# Reading a Minibinder Interface on a Phage Head-Tail Joining Protein

The target is a phage head-tail joining protein from Paracoccaceae, and the binder is a 71-residue minibinder.

Target sequence: MGLREIATRLIGTHGRAVTVQREPPGTPDGYGGVNPGTWTDYPATAATTLFDEELAAIAGGLMEAGDLRLCVAAEGLAITPEVGDRVVAEGETYRVIRVTTHGTDGSAAYYELQVRRDPVA
Starting binder, the first reference: SDEEKEAFIVPYRTAEGEEFLMILIITRKDGKIKFTLIDPDENSYEFESFEELKKKMDELKKKAEEELKKR

Predicted complex (target, then binder):
């Protein structure tokens, strides 16, 4: 079983539905600024990710406030996540600050996202 | 229920660049922590200490490296 198939199954079984949001380029407002575009929603499935270096912190009950690592299944996601995108998970909005694509032979299996909680004003 | 569970994906990348995914489920109940590790073949292992979890994870990583050498 390949990495993409494994990631799709494990994230689908143990993860949760999330929404990846992308803001298109803004349009001119006629005053030298821009009107921001409407954020577009892309449904996805994600699970929280831990690497070996993080296991001791989890055993101690500590996580950094505002930052999570997510595995997002590439199967079924219509876009490739980018820095500046948002992720909405369980009612919280996060900004994507780092993306790492995991896969083989040019085929994405899942995206590892570092996301930071964005206190919405 | 007072039980809290959270599932995490735990990636492992071999020296040759092949990646395997495991699931770690952490259960907290009544101040106690239990670790459930699920390997890529969906075998399940339970531990009450982080040290035993880490030992099993290292064993699974070594087994995966050895299986790659057979290929």
């Amino acid at each position: 079983m390949g990495l993409r198939e494994i990631a799709t199954r494990l994230i689908g079984t143990h993860g949760r539905a999330v929404t990846v949001q992308r803001e298109p380029p803004g349009t001119p407002d006629g005053y030298g600024g821009v009107n921001p575009g409407t954020w577009t929603d892309y449904p996805a499935t994600a699970a929280t990710t831990l690497f070996d270096e993080e296991l001791a912190a989890i055993a101690g009950g500590l996580m950094e406030a505002g930052d999570l690592r997510l595995c997002v299944a590439a199967e079924g996601l219509a876009i490739t996540p980018e820095v500046g995108d948002r992720v909405v998970a369980e009612g919280e909005t996060y900004r994507v600050i780092r993306v790492t694509t995991h896969g083989t032979d040019g085929s994405a299996a899942y995206y590892e996202l570092q996301v930071r909680r964005d206190p919405v004003a | 229920s007072d039980e809290e569970k959270e599932a995490f994906i735990v990636p492992y990348r071999t020296a040759e660049g092949e990646e395997f995914l495991m699931i770690l489920i952490i259960t907290r109940k009544d101040g106690k922590i239990k670790f459930t590790l699920i390997d890529p073949d969906e075998n399940s292992y339970e531990f009450e200490s982080f040290e035993e979890l880490k030992k099993k994870m290292d064993e699974l990583k070594k087994k995966a490296e050895e299986e790659l050498k057979k290929r």

Nothing here was measured: the structures are modelled, and the effect of each change is inferred from how favorably a structure prediction model rates the resulting interface.

## The binder's first strand

The first candidate carries P11G, in strand 1 of the binder. It is predicted to be harmful, so P11 stays. Neither the reference nor the candidate settles into a pose the model trusts, so no contact can explain the drop. Glycine has no side chain and a looser backbone than proline, and that may be part of the cost.

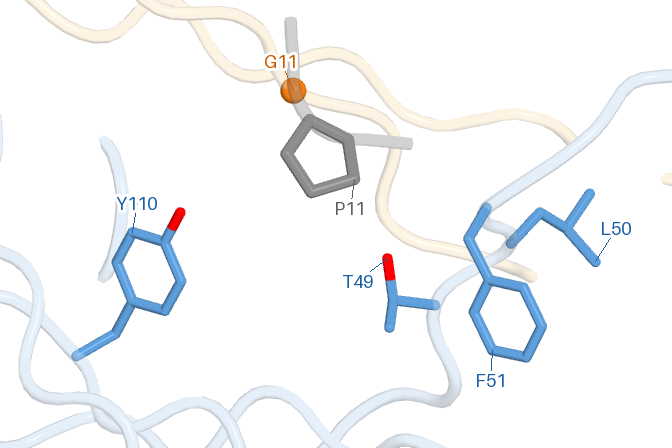
Close-up of P11G, with the old side chain in gray, the new one in orange and target residues T49, L50, F51 and Y110 in blue. The close-ups each come from a single predicted structure, whose polar contacts are dashed; the text follows the consensus of the predictions, so the two can differ.

Next comes A7P, earlier in the same strand. This one is predicted to be harmless, neither helping nor hurting, and the reference keeps A7. Proline often disturbs a strand because it lacks the backbone NH, yet no penalty shows up here. With the binder's placement still uncertain on both sides of the comparison, the contacts can't say why.

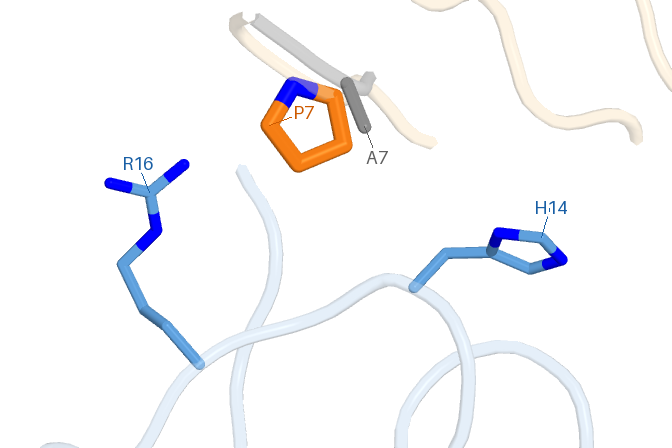
Close-up of A7P, with target residues H14 and R16.

## Across the sheet and onto the helix

Now four changes at once: E19A/I33V/E42Y/K61H, touching strands 2, 3 and 4 and the helix. Together they are predicted to weaken binding, and none is carried forward. Two charged side chains, E19 and K61, lose their usual charge or have it reduced, which may matter. Without a trusted pose, though, the blame can't be assigned to any one of the four.

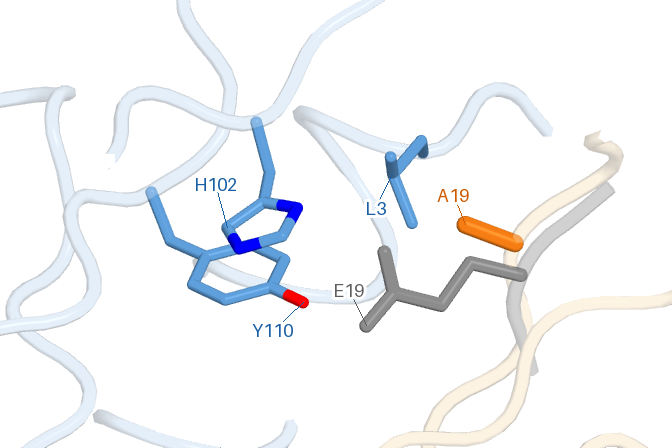
Close-up of E19A, with target residues L3, H102 and Y110.

F50Y changes a single residue on the binder's helix, adding a hydroxyl to an aromatic ring. The prediction is no real difference, and F50 stays in the reference. The two side chains are close in size and shape, which fits a neutral result, but there is still no dependable set of contacts to check that against.

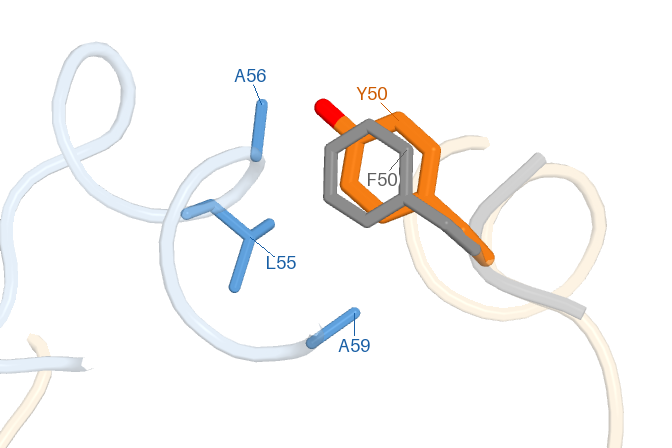
Close-up of F50Y, with target residues L55, A56 and A59.

L24E, in strand 2, swaps a greasy side chain for a charged one. Drastic as that looks, it is predicted to be harmless; the reference keeps L24. One possible reading is that this side chain isn't buried against the target. Another is that the model has no firm placement to upset.

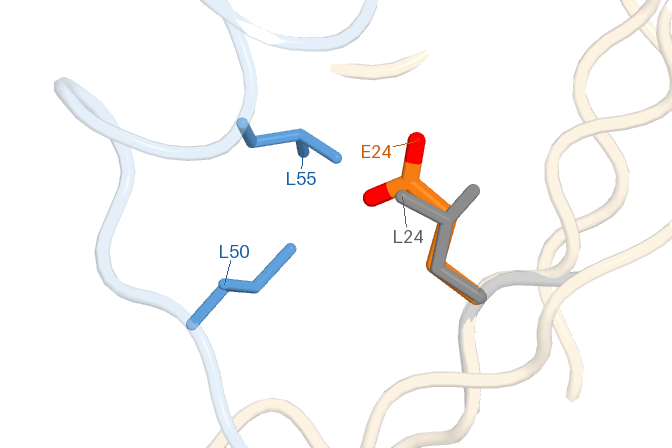
Close-up of L24E, with target residues L50 and L55.

The next candidate combines E6D/L21T/I33N/I38Y, spread over strands 1, 2 and 3. Binding is predicted to weaken, and the reference is unchanged. Two of the changes, L21T and I33N, replace hydrophobic side chains with polar ones, a plausible source of trouble in a sheet. The pose is unsettled before and after, so this remains a guess about the group.

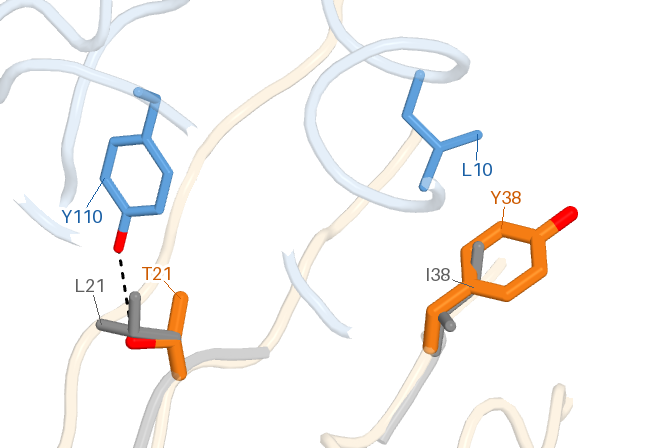
Close-up of L21T and I38Y, with the old binder laid onto the new pose and target residues L10 and Y110.

Back on the helix, F50S cuts the large ring down to a small polar side chain. It too is predicted to make no real difference, and F50 stays. Tyrosine and serine are very different, yet both come out neutral here. That suggests position 50 can't be judged properly until the binder has a clear place to sit.

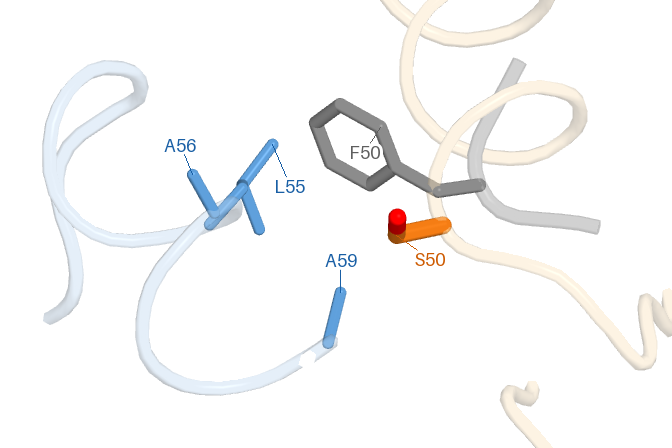
Close-up of F50S, with target residues L55, A56 and A59.

## The middle of the second strand

I23A trims a branched hydrophobic side chain in strand 2 to a single methyl group. The change is predicted to be very helpful, by a large margin, and A23 joins the reference. The model now has a pose it trusts, with A23 lying against the target's H14. Since I23 had no reliable placement, its old contacts are unknown; the likeliest reading is that the smaller side chain lets the strand approach H14 more easily.

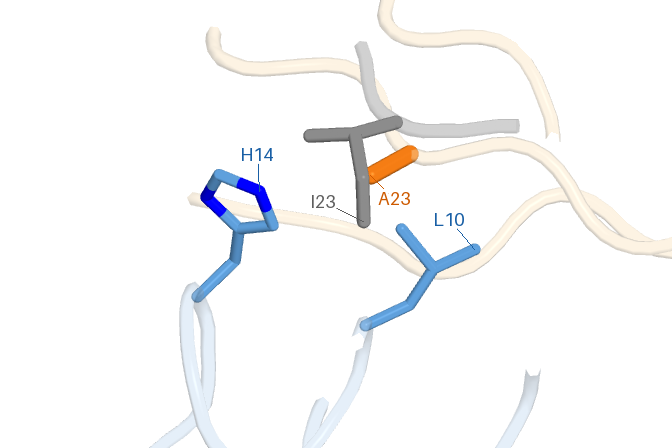
Close-up of I23A, with target residues L10 and H14.

## The helix at position 50

F50L returns to the helix, this time with a pose to compare. It is predicted to strengthen binding, and L50 is carried forward. In the reference, F50 touches the target's L55, A56 and A59; L50 keeps the first two and gives up A59. Elsewhere, the side chain of binder R28 gains a hydrogen bond to the backbone of A59, and K54 comes to rest against L55. The slimmer leucine may simply suit this small-residue surface better than a ring.

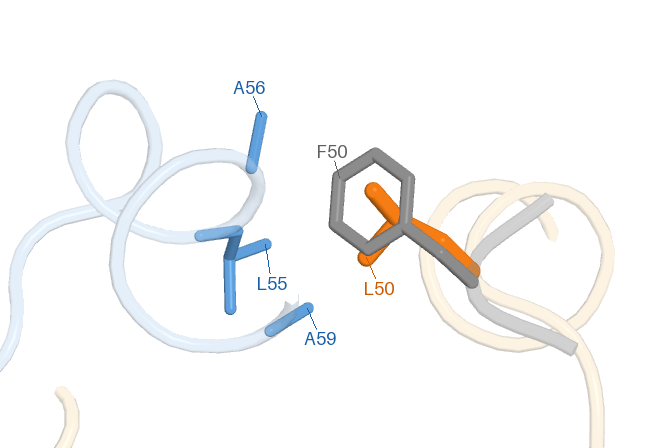
Close-up of F50L, with target residues L55, A56 and A59.

## The first strand and its neighbors

F8Y adds a hydroxyl in strand 1. The predicted effect is nil, so F8 stays. Both rings sit among the target's T48, L50 and I58, and the backbone of binder P40 picks up a hydrogen bond to R9. An aromatic ring seems to be what counts here, with the hydroxyl adding little.

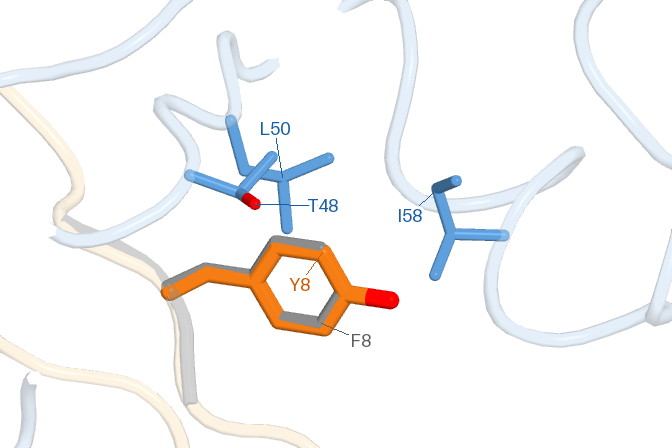
Close-up of F8Y, with target residues T48, L50 and I58.

R13H sits further along the same strand. It is predicted to be harmless, and the reference keeps R13. The arginine's hydrogen bond to the target's H102 disappears and H13 makes no lasting contact of its own, while P40's backbone again gains its bond to R9. The lost bond was probably worth little, or the gain offset it.

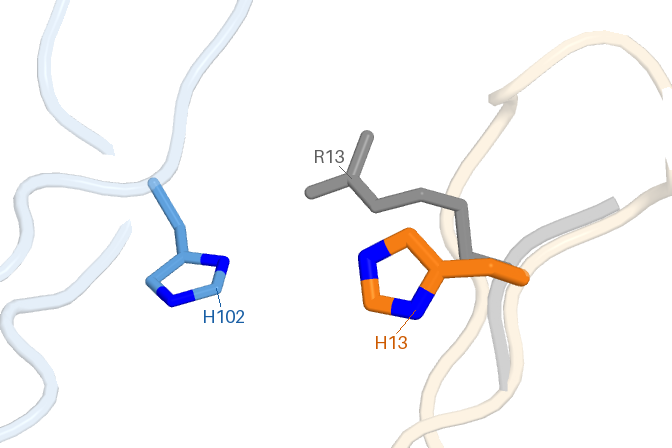
Close-up of R13H, with target residue H102.

A7H/F8Y/I33V/E42G is another four-part candidate, covering strands 1, 3 and 4. The set is predicted to be helpful, and all four changes enter the reference. Where A7 only touched the target's H14, H7 both touches it and hydrogen-bonds to it. Y8 keeps its predecessor's neighbors. V33 has just a faint contact with A59, and G42 gives up E42's hydrogen bond to H14. P40's backbone bonds to R9, while E19 loses its contacts with Y110. Histidine offers both a ring and polar nitrogens, so H7 is a reasonable candidate for the gain, but it wasn't tested alone. F8Y was, and looked neutral.

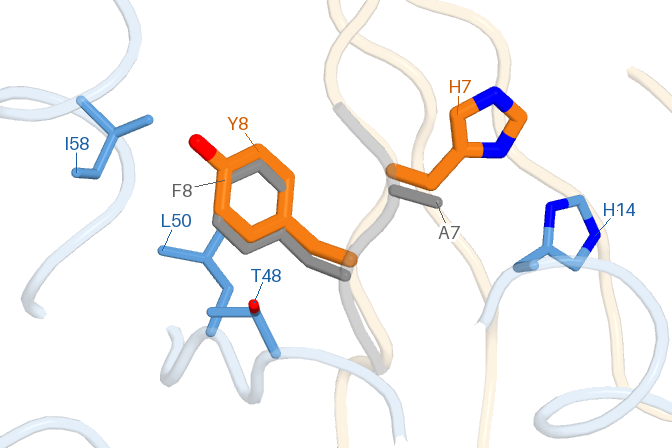
Close-up of F8Y and A7H, with target residues H14, T48, L50 and I58.

## Position 28 and the surrounding sheet

R28Q, in strand 2, keeps a polar side chain but removes its charge and some of its length. It is predicted to be harmful, and R28 stays. The arginine side chain hydrogen-bonds to the target's backbone at I58 and A59; Q28 holds no steady contact, and binder F35 also drifts off A59. The shorter glutamine probably can't replace what arginine does here.

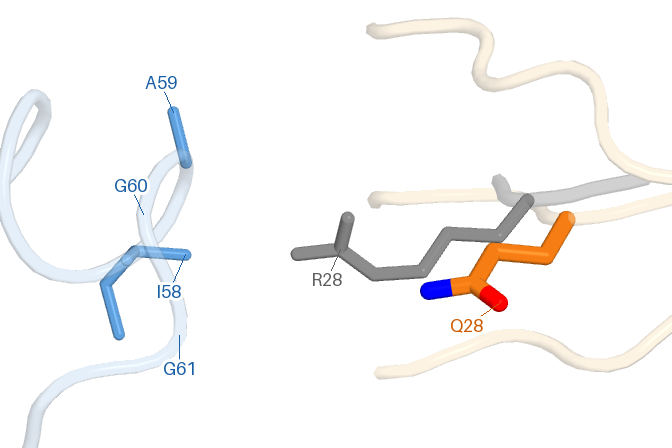
Close-up of R28Q, with target residues I58, A59, G60 and G61.

E19L/L21I/V33Y/I38V reshuffles side chains in strands 2 and 3. Binding is predicted to weaken, and nothing is kept. On the face of it, hydrophobic contact grows: L19 adds Y110, I21 adds I6 and L10, and Y33 settles against A59. But E19's hydrogen bond to H102 is gone, V38 has only a weak hold on H14, R28 loses both of its backbone bonds, and F35 leaves A59. The extra greasy contact apparently doesn't pay for the lost polar ones, though the four changes can't be separated.

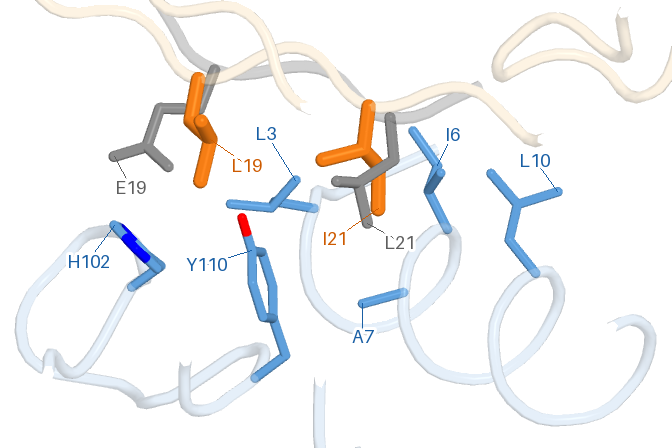
Close-up of L21I and E19L, with target residues L3, I6, A7, L10, H102 and Y110.

## The helix and the second strand again

L50F puts the phenylalanine back on the helix of the current reference. It is predicted to be harmful, so L50 stays. F50 regains A59 alongside L55 and A56, and binder M57 reaches L55, but K54 lets go of L55. More contacts, then, and a poorer prediction; the ring may be bulkier than this surface favors.

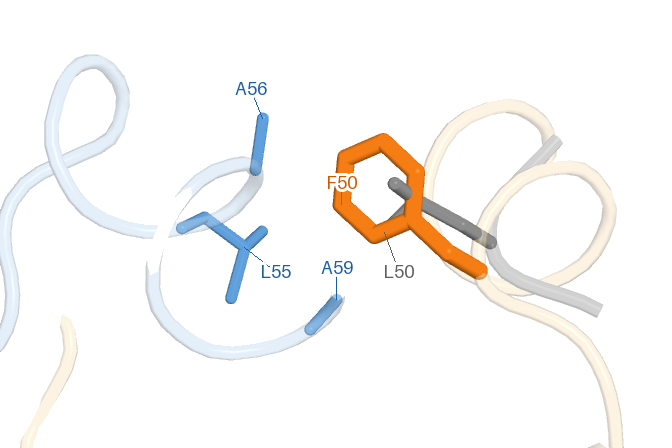
Close-up of L50F, with target residues L55, A56 and A59.

E19M/M22K/R28N/D41E changes three residues in strand 2 and one in a loop. The group is predicted to be very harmful, a large drop, and the reference stands. M19 retains only glancing contacts and no hydrogen bond to H102, and N28 loses the arginine's bonds to the backbone of I58 and A59. K22 is as marginal as M22 was, and E41 loses a faint touch on R9. On the helix, K54 leaves L55 and K61 loses its salt bridge with D52. Losing several polar anchors together fits the size of the drop, but no single change can be held responsible.

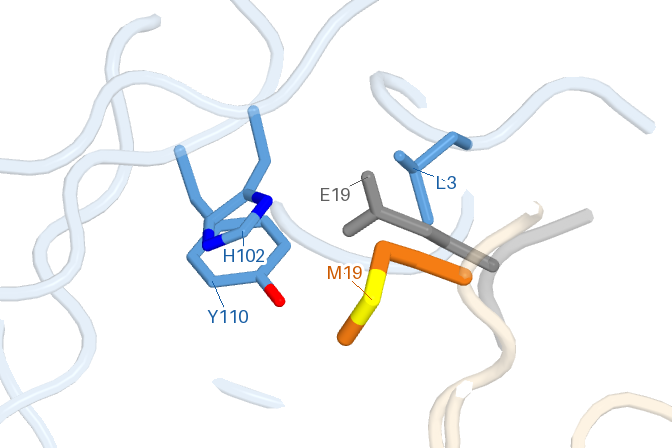
Close-up of E19M, with target residues L3, H102 and Y110.

## The complex as a whole

The best design overall is therefore the reference carrying A7H, F8Y, I23A, I33V, E42G and F50L, predicted to be far better than the starting binder.

Final binder: SDEEKEHYIVPYRTAEGEEFLMALIITRKDGKVKFTLIDPDGNSYEFESLEELKKKMDELKKKAEEELKKR

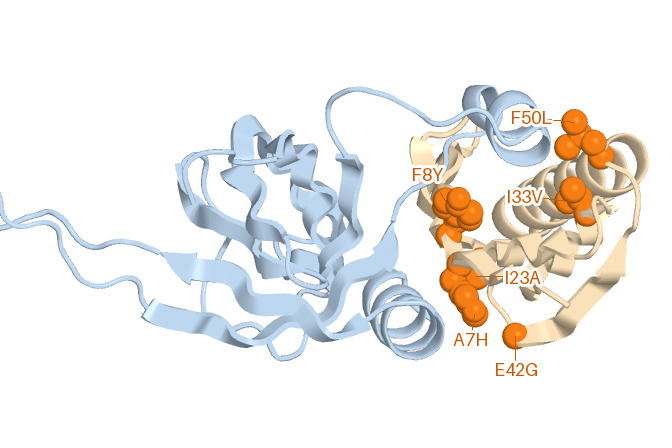
The whole final complex, with the target in pale blue, the binder in pale orange and the side chains that differ from the start as orange spheres.

## What this target wants from a binder

The predictions favor a small side chain at position 23, where alanine meets the target's H14. At position 50 they favor leucine against L55 and A56: with a trusted pose, leucine beat phenylalanine in both directions. Tyrosine and serine were tried there only before such a pose existed, so they remain poorly tested.

Position 28 wants arginine, long and charged, bonding to the backbone of I58 and A59. Glutamine alone was harmful, and asparagine appeared in a very harmful group. Position 19 seems to want glutamate near L3 and H102: alanine, leucine and methionine each came with a predicted loss, though always in company.

On strand 1, an aromatic ring suits position 8, with phenylalanine and tyrosine about equal. Histidine at 7 looks promising beside H14, but its gain was shared. Proline at 11 is worth keeping, since glycine looked harmful, and in the final model it lies against T49 and F51. Position 13 tolerates either arginine or histidine.

What to avoid is giving up polar anchors for extra hydrophobic contact, or assuming that a larger side chain is a better one.